Refining a minibinder against a bacterial single-stranded DNA-binding protein

Exposed beta strands pose a mixed chemical problem: a binder must cover greasy side chains while finding partners for the charges and backbone groups between them. On this single-stranded DNA-binding protein from an Omnitrophica bacterium, the site combined two tryptophans with lysines, arginines and aspartates.

Target sequence: MSIEINSIVIGGNLTRDVVVKDIGSGRSVATFTVASNRTYIMNGEKKQEVAFIDVDVWGPMGQNCAKYLHKGSPVVVVGRIKQDTWQAQDGSKRSKLKVLASNVQFLSAGSSGQQGSSTPETDVDSTDFSWEE

Starting 68-residue minibinder: SERAEFARAFMIYVRDDFEEFMRDWAEGLARKGGPISEADRALFARSLAMFMGTKLRNFEDGYRAYAQ

Co-folded model of the target and the binder:
């Protein structure tokens, strides 16, 4: 019996604007990279780490990503991991992981993340919830 | 033809990663120095086949889910 489970949920901010590739016949693939940050405390010290996750979003969902997301936009992505492999000139094996998205949640604060910066000291979460399928 | 459309779509999909693959190889050859050997060419052919095979599988996965 083999375990066939491959599901990932990541959240973070786009590192740059979405790139859309028009591949003909009305089809497209959107690509972007999410910076997923983690802050934690170890031995009383604040530590930080970041992961940069490449995401592919096919079809109308991807087109909406390009329309509504930009560099810095907050997002949650649900999907599965895909792996590309190859060899470098020195014979070493290389690989790259990407997320093939099944869902994308827009977390924009209603102002598209532009000017909301002078930011209310409100105690309210400023994210807007929007699923794209 | 359908084959030509598929091939063109795949090439658009893979372009950025292919450029990265080629750049990585060029940098490796530059670090090695000297003329490009027959062993280098053989490894490149195998590496390119591996790269393209993986990319094609992943492309087909997305392409098929969206095609219909």
């Amino acid at each position: 019996m083999s375990i066939e489970i491959n599901s990932i949920v990541i959240g973070g901010n786009l590192t740059r604007d979405v790139v859309v590739k028009d591949i003909g016949s009305g089809r497209s693939v959107a690509t972007f990279t999410v910076a997923s940050n983690r802050t934690y405390i170890m031995n009383g010290e604040k530590k930080q780490e970041v992961a940069f996750i490449d995401v592919d979003v096919w079809g109308p969902m991807g087109q909406n990503c390009a329309k509504y997301l930009h560099k810095g936009s907050p997002v949650v992505v649900v999907g599965r991991i895909k792996q590309d492999t190859w060899q470098a000139q020195d014979g070493s094996k290389r690989s790259k992981l990407k997320v093939l998205a099944s869902n994308v949640q827009f977390l924009s604060a209603g102002s598209s993340g532009q000017q909301g910066s002078s930011t209310p000291e409100t105690d309210v979460d400023s994210t807007d919830f929007s699923w794209e399928e | 033809s359908e084959r030509a459309e598929f091939a063109r779509a795949f090439m658009i999909y893979v372009r950025d990663d292919f450029e990265e693959f080629m750049r990585d190889w060029a940098e490796g050859l530059a670090r090695k120095g000297g003329p490009i050997s027959e062993a280098d060419r053989a490894l490149f052919a195998r590496s390119l086949a591996m790269f393209m095979g993986t990319k094609l599988r992943n492309f087909e996965d997305g392409y098929r889910a969206y095609a219909q």

The binder used two helices. Helix 1 ran past target Ile23, Trp86 and the Gln89 loop, while helix 2 followed the target strand from Lys82 to Gln87 and ended beside Trp58 and Arg27. All structures and binding outcomes here were estimated by computation, and none was measured. Each mutant was built on the current lead, initially the starting design, and compared with it.

1. I12Y/W25L/T54L made predicted binding far weaker. Binder Ile12 had rested on target Ile23, while binder Trp25 and Thr54 had hydrogen-bonded to target Gln87 and Thr85. The mutant could not be placed reliably on the target, so the loss could not be traced to any one mutation.

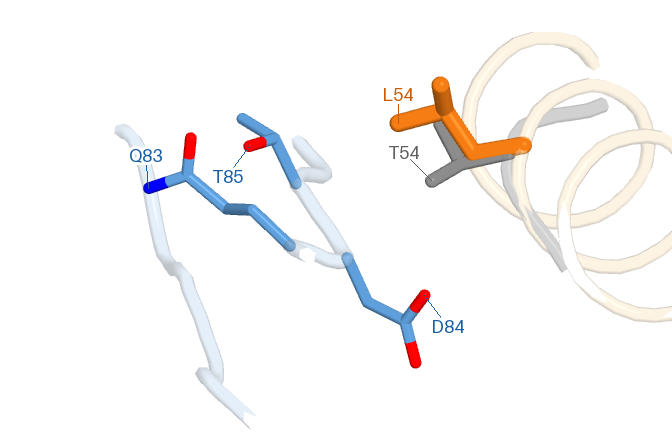
T54L beside target Gln83, Asp84 and Thr85, with the old side chain gray, the new one orange and target residues blue. Throughout, dashed lines are the polar contacts of just the one model drawn; a bond that most other predictions lack is treated as absent in the text.

2. F21Y/M50V/N58D left predicted affinity about level. Binder Tyr21 still lay against target Trp86, but the shorter Val50 lost most of methionine's contacts. Binder Asp58 traded hydrogen bonds for salt bridges to target Lys82 and Lys98, at the price of sitting near the like-charged Asp84. Gains and losses may have cancelled, and the starting design stayed.

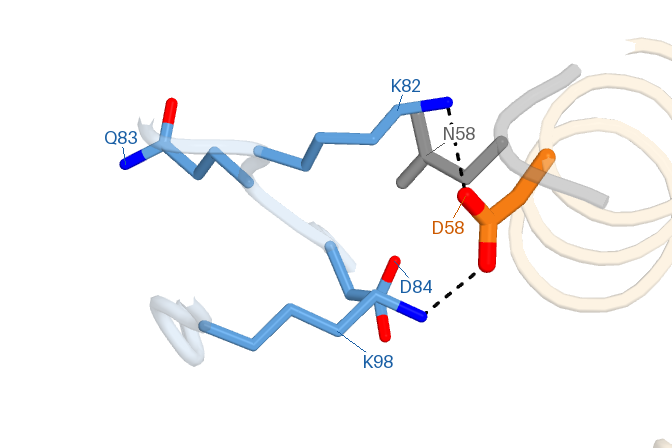
N58D with target Lys82, Gln83, Asp84 and Lys98.

3. D24E/Y66D outperformed the starting design in silico and became the current lead. Binder Glu24 preserved a salt bridge to target Arg94. Near the end of helix 2, Asp66 gave up tyrosine's contacts with target Gly26, Gly59 and Pro60, but stayed against Trp58 and formed a salt bridge with Arg27. Pairing that charge plausibly mattered more than covering extra surface, although neither mutation was tried alone.

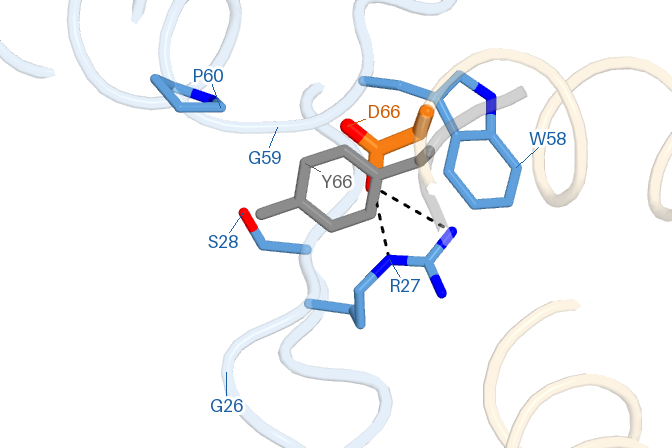
Y66D near target Arg27, Trp58, Gly59 and Pro60.

4. W25S/T54S/G62D raised predicted affinity, and all three mutations were carried forward. In helix 2, Asp62 reached where glycine could not, lying against target Trp58 and Leu100 and pairing with Lys82 and Lys98, despite the nearby negative Asp56. Binder Ser54 kept its hydrogen bond to the target Thr85 backbone and added one to Asp84. Together these gains may have outweighed the loss of binder Trp25's hold on target residues 87 to 89.

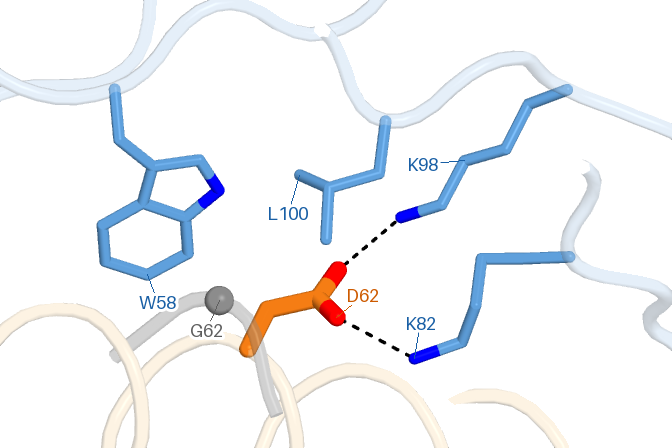
G62D among target Trp58, Lys82, Lys98 and Leu100.

5. L43M/S47L/M50L underperformed the current lead in silico. Binder Leu47 replaced serine's hydrogen bond to the target Gln87 backbone with packing against Gln87 and Gln89, and Leu50 lost methionine's contact with target Trp86. Binder position 43 remained marginal. Branched side chains may have fitted this stretch of strand less well.

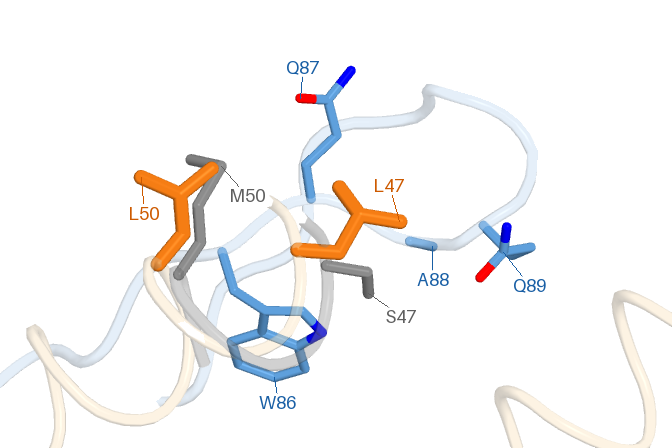
S47L and M50L along target Trp86, Gln87, Ala88 and Gln89.

6. With D16E/F44M/F51K, predicted binding was weaker. Binder Glu16 gained a salt bridge to target Arg16, and Met44, like the phenylalanine before it, only grazed target Gln89. Binder Lys51 still touched target Trp86, but a flexible, charged chain was probably a poor substitute for an aromatic ring. Binder Ser54 also lost its bond to target Asp84.

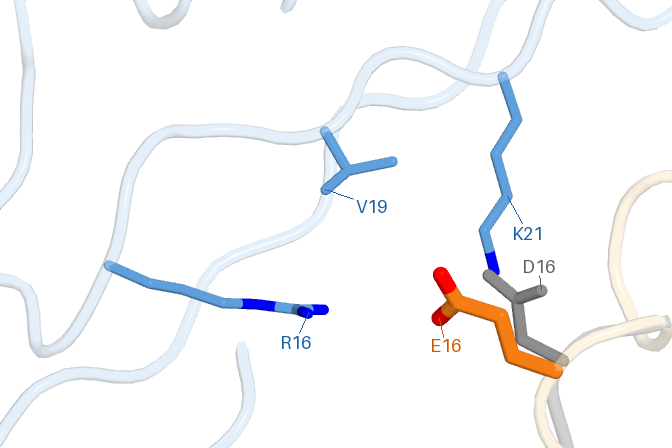
D16E near target Arg16, Val19 and Lys21.

7. A9W sharply lowered predicted affinity. In helix 1, Ala9 had sat against target Ile23. Tryptophan added a hydrogen bond to that residue's backbone and spread over target Gly24 and Ser25, but binder Glu5 and Ile12 lost their holds on this segment. The large ring probably disrupted a close fit that alanine had allowed.

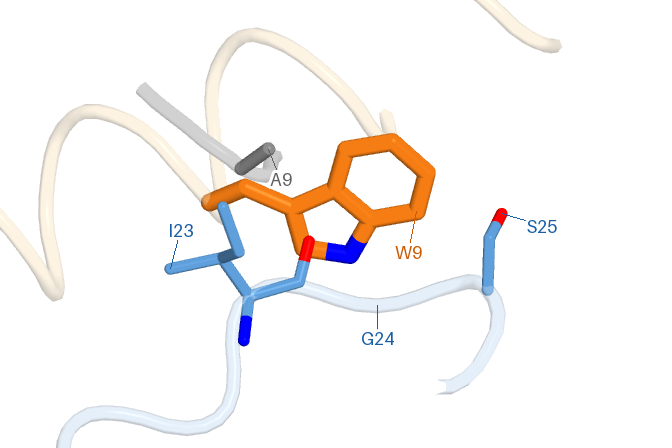
A9W against target Ile23, Gly24 and Ser25.

8. Y63V/D66L underperformed by a wide margin in silico. Binder Tyr63 had spanned target Ile23, Arg27 and Trp58, and Asp66 had paired with Arg27. Both replacements touched only Trp58. Abandoning the arginine was a likely cost, and binder Tyr13 also lost its contacts with target Val29 and Asp56.

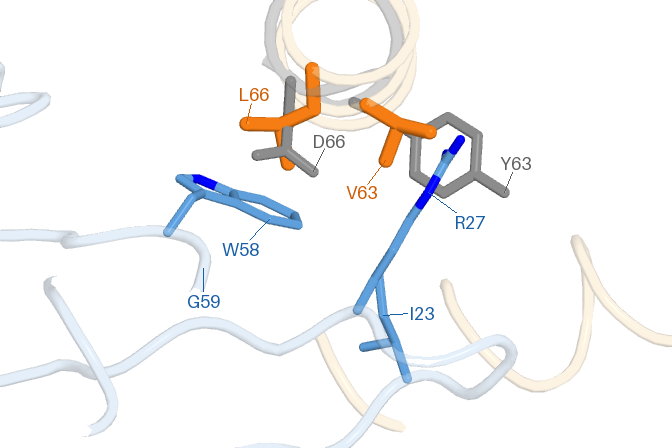
Y63V and D66L with target Ile23, Arg27 and Trp58.

9. F59Q made predicted binding much weaker. Binder Phe59, in helix 2, had packed against target Trp58, and with glutamine there no dependable complex emerged. This single mutation suggested that the phenyl ring was an anchor that a polar amide could not replace, though it may also have supported the binder's own fold.

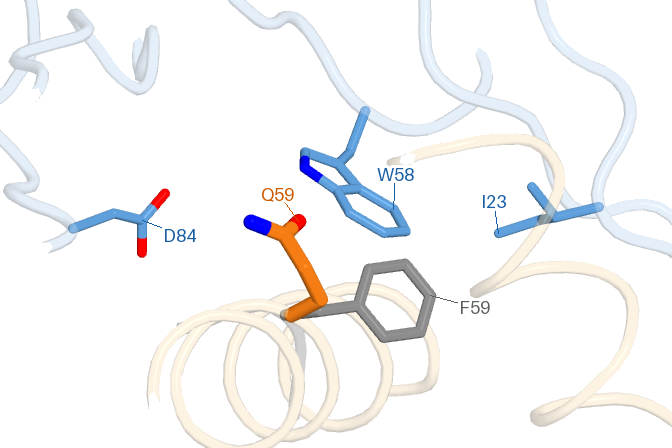
F59Q near target Ile23, Trp58 and Asp84.

10. Predicted affinity fell steeply with D16F/D66P. Binder Phe16 merely brushed target Val19 and Lys21, adding little over aspartate. Binder Pro66 made no consistent target contact, forfeiting both the Arg27 salt bridge and the packing on Trp58. Proline lacks a backbone NH, so it may also have distorted the end of helix 2.

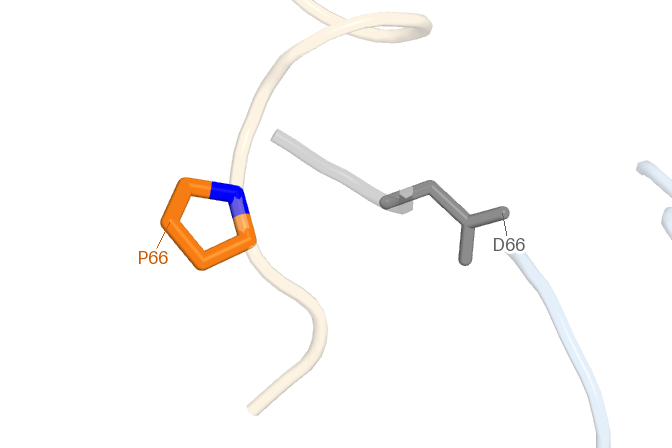
D66P, with the old binder laid onto the new pose and no target residue near enough to be drawn.

11. S47T/S54H fell far behind the current lead in silico. Binder Thr47 touched target Gln87 without serine's backbone hydrogen bond. Binder His54 kept the bond to the target Thr85 backbone but lost the one to Asp84. Both mutations added bulk where helix 2 met the strand, which may have prevented a close approach.

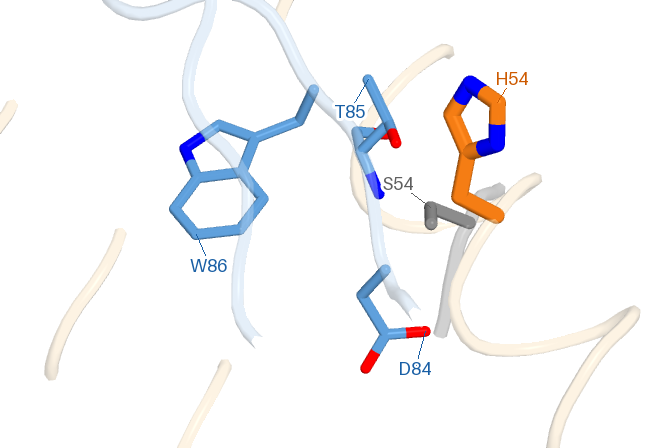
S54H beside target Asp84, Thr85 and Trp86.

12. For F21Y/S25W/D66Y, predicted binding was far weaker. Binder Tyr21 stayed on target Trp86, and the restored Trp25 and Tyr66 recovered much of their original packing. However, the salt bridges from binder Asp66 to target Arg27 and from binder Asp62 to target Lys98 disappeared. Broader aromatic coverage apparently did not make up for them.

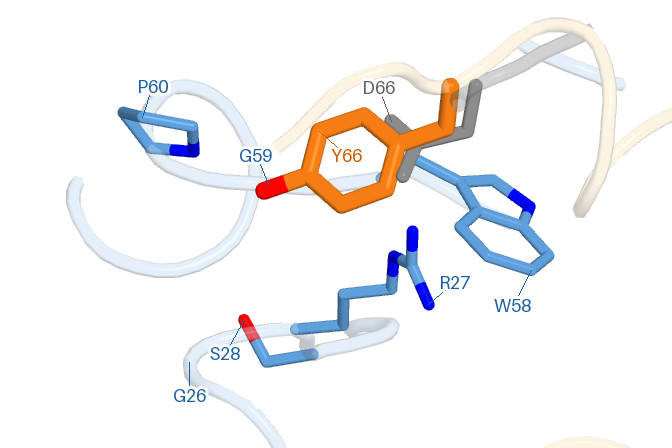
D66Y near target Arg27, Trp58, Gly59 and Pro60.

13. M50Q/N58D/D62E greatly reduced predicted affinity. Binder Gln50 kept contact with target Trp86 and bonded to the Gln87 backbone. Binder Asp58 paired with target Lys82 but again faced the negative Asp84. The longer Glu62 switched from target Lys82 and Lys98 to Arg80. Since N58D had appeared in a neutral mutant earlier, the rearranged charge network seemed a likelier cause than that mutation alone.

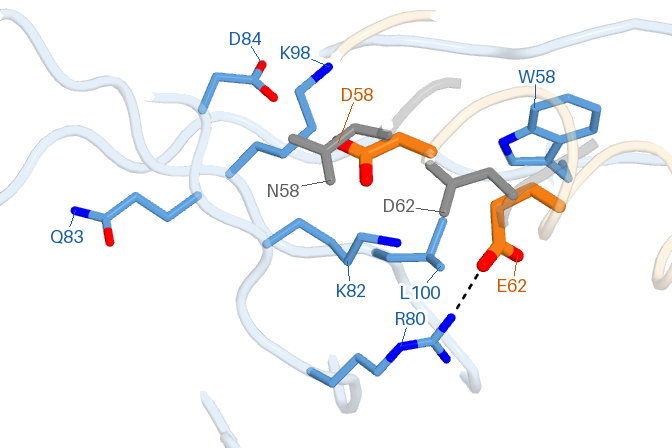
D62E and N58D with target Trp58, Arg80, Lys82, Asp84 and Lys98.

14. Y13L/K55H/D62Y underperformed badly in silico, and its position on the target was uncertain. Binder Tyr13 had hydrogen-bonded to target Asp56 and Lys98, Lys55 had paired with target Asp84, and Asp62 with target Lys82 and Lys98. The replacements were poorly equipped for those polar roles, but their separate effects could not be resolved.

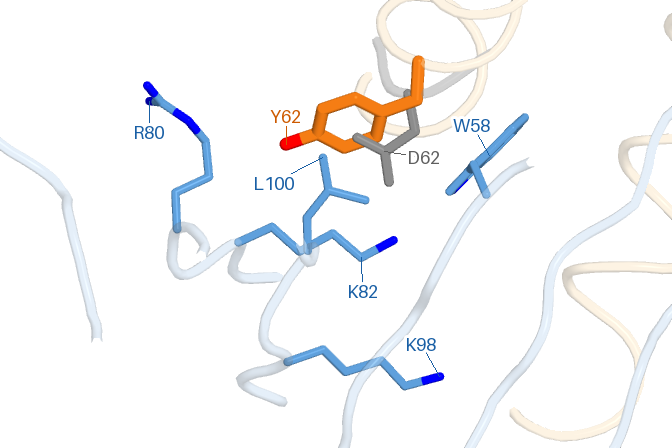
D62Y among target Trp58, Arg80, Lys82, Lys98 and Leu100.

15. S54R weakened predicted binding. An arginine might seem a natural partner for target Asp84, but binder Arg54 only leaned on it, formed no salt bridge, and lost serine's hydrogen bonds to Asp84 and the Thr85 backbone. Consistent with the leucine and histidine mutants, this position appeared to suit a small hydroxyl side chain.

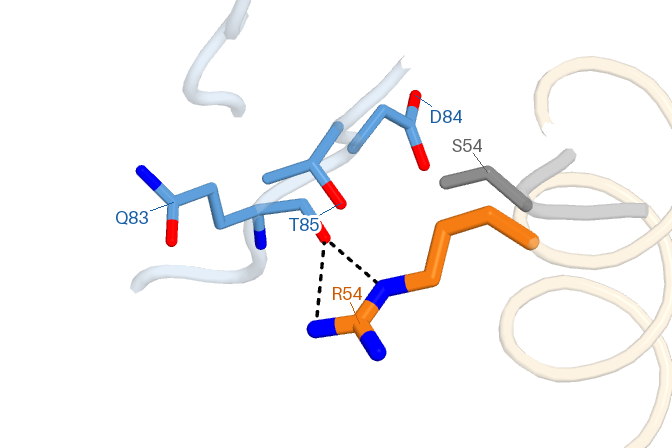
S54R beside target Gln83, Asp84 and Thr85.

16. I12L/D62N brought a large fall in predicted affinity. Binder Leu12 still touched target Ile23, although binder Tyr63 no longer did. Binder Asn62 kept its packing on target Trp58 and Leu100, but exchanged the lysine salt bridges for a hydrogen bond to Lys82. Losing the charge was a plausible cause, though the altered shape at position 12 may have contributed.

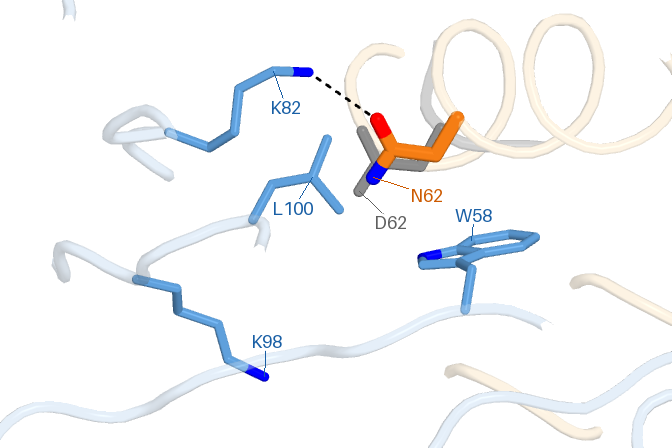
D62N with target Trp58, Lys82, Lys98 and Leu100.

17. S47G outperformed the current lead in silico and replaced it. Glycine gave up serine's hydrogen bond to the target Gln87 backbone and made only slight contact with Trp86 and Gln87, while neighboring binder Arg46 gained a hydrogen bond to Gln87. Removing the side chain may have let helix 2 settle against the strand, which would also fit the weaker leucine and threonine mutants.

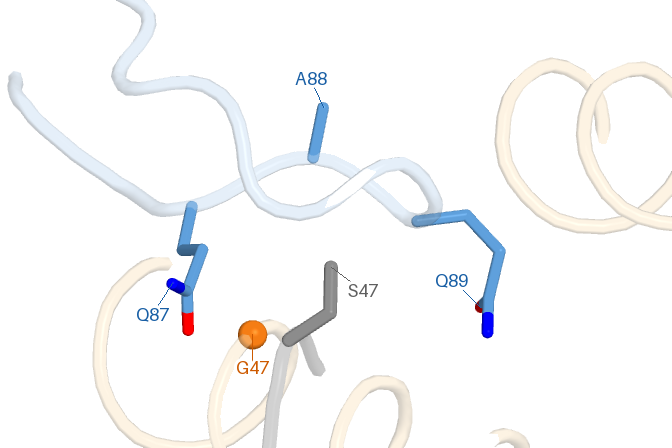
S47G near target Gln87, Ala88 and Gln89.

The best design overall carried D24E/W25S/S47G/T54S/G62D/Y66D. Its predicted binding was far stronger than that of the starting design, and its interface was modelled with confidence.

Final sequence: SERAEFARAFMIYVRDDFEEFMRESAEGLARKGGPISEADRALFARGLAMFMGSKLRNFEDDYRADAQ

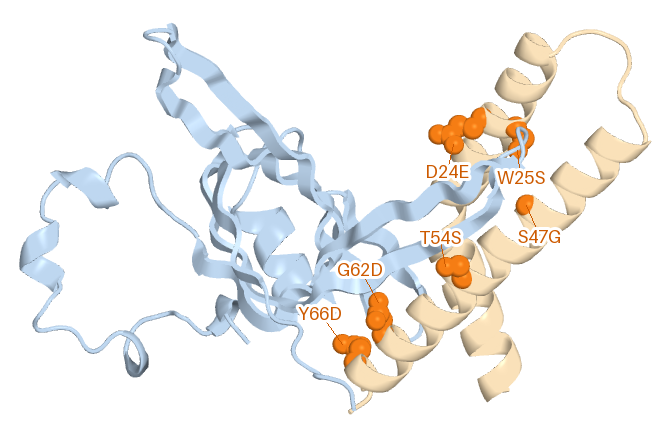
The final complex, with the target pale blue, the binder pale orange and side chains that differ from the start as orange spheres.

The predictions favored a binder that covered this target's hydrophobic patches and paired the charges around them. Binder Phe59 and Tyr63 supplied aromatic rings for target Trp58, while Phe21, Phe51 and Met50 covered target Trp86. Short acidic side chains suited binder positions 62 and 66, facing target Lys82 and Arg27, although that evidence came from combined mutations. Binder Tyr13, Lys55, Asn58 and Asp61 completed the polar network with target Asp56, Lys98, Asp84 and Arg80.

Where the helices approached the target closely, the predictions favored small residues: alanine at binder position 9, glycine at 47 and serine at 54. They argued against adding bulk at those positions, replacing Phe59 with a polar side chain, lengthening or neutralizing Asp62, and leaving target Arg27 without an acidic partner.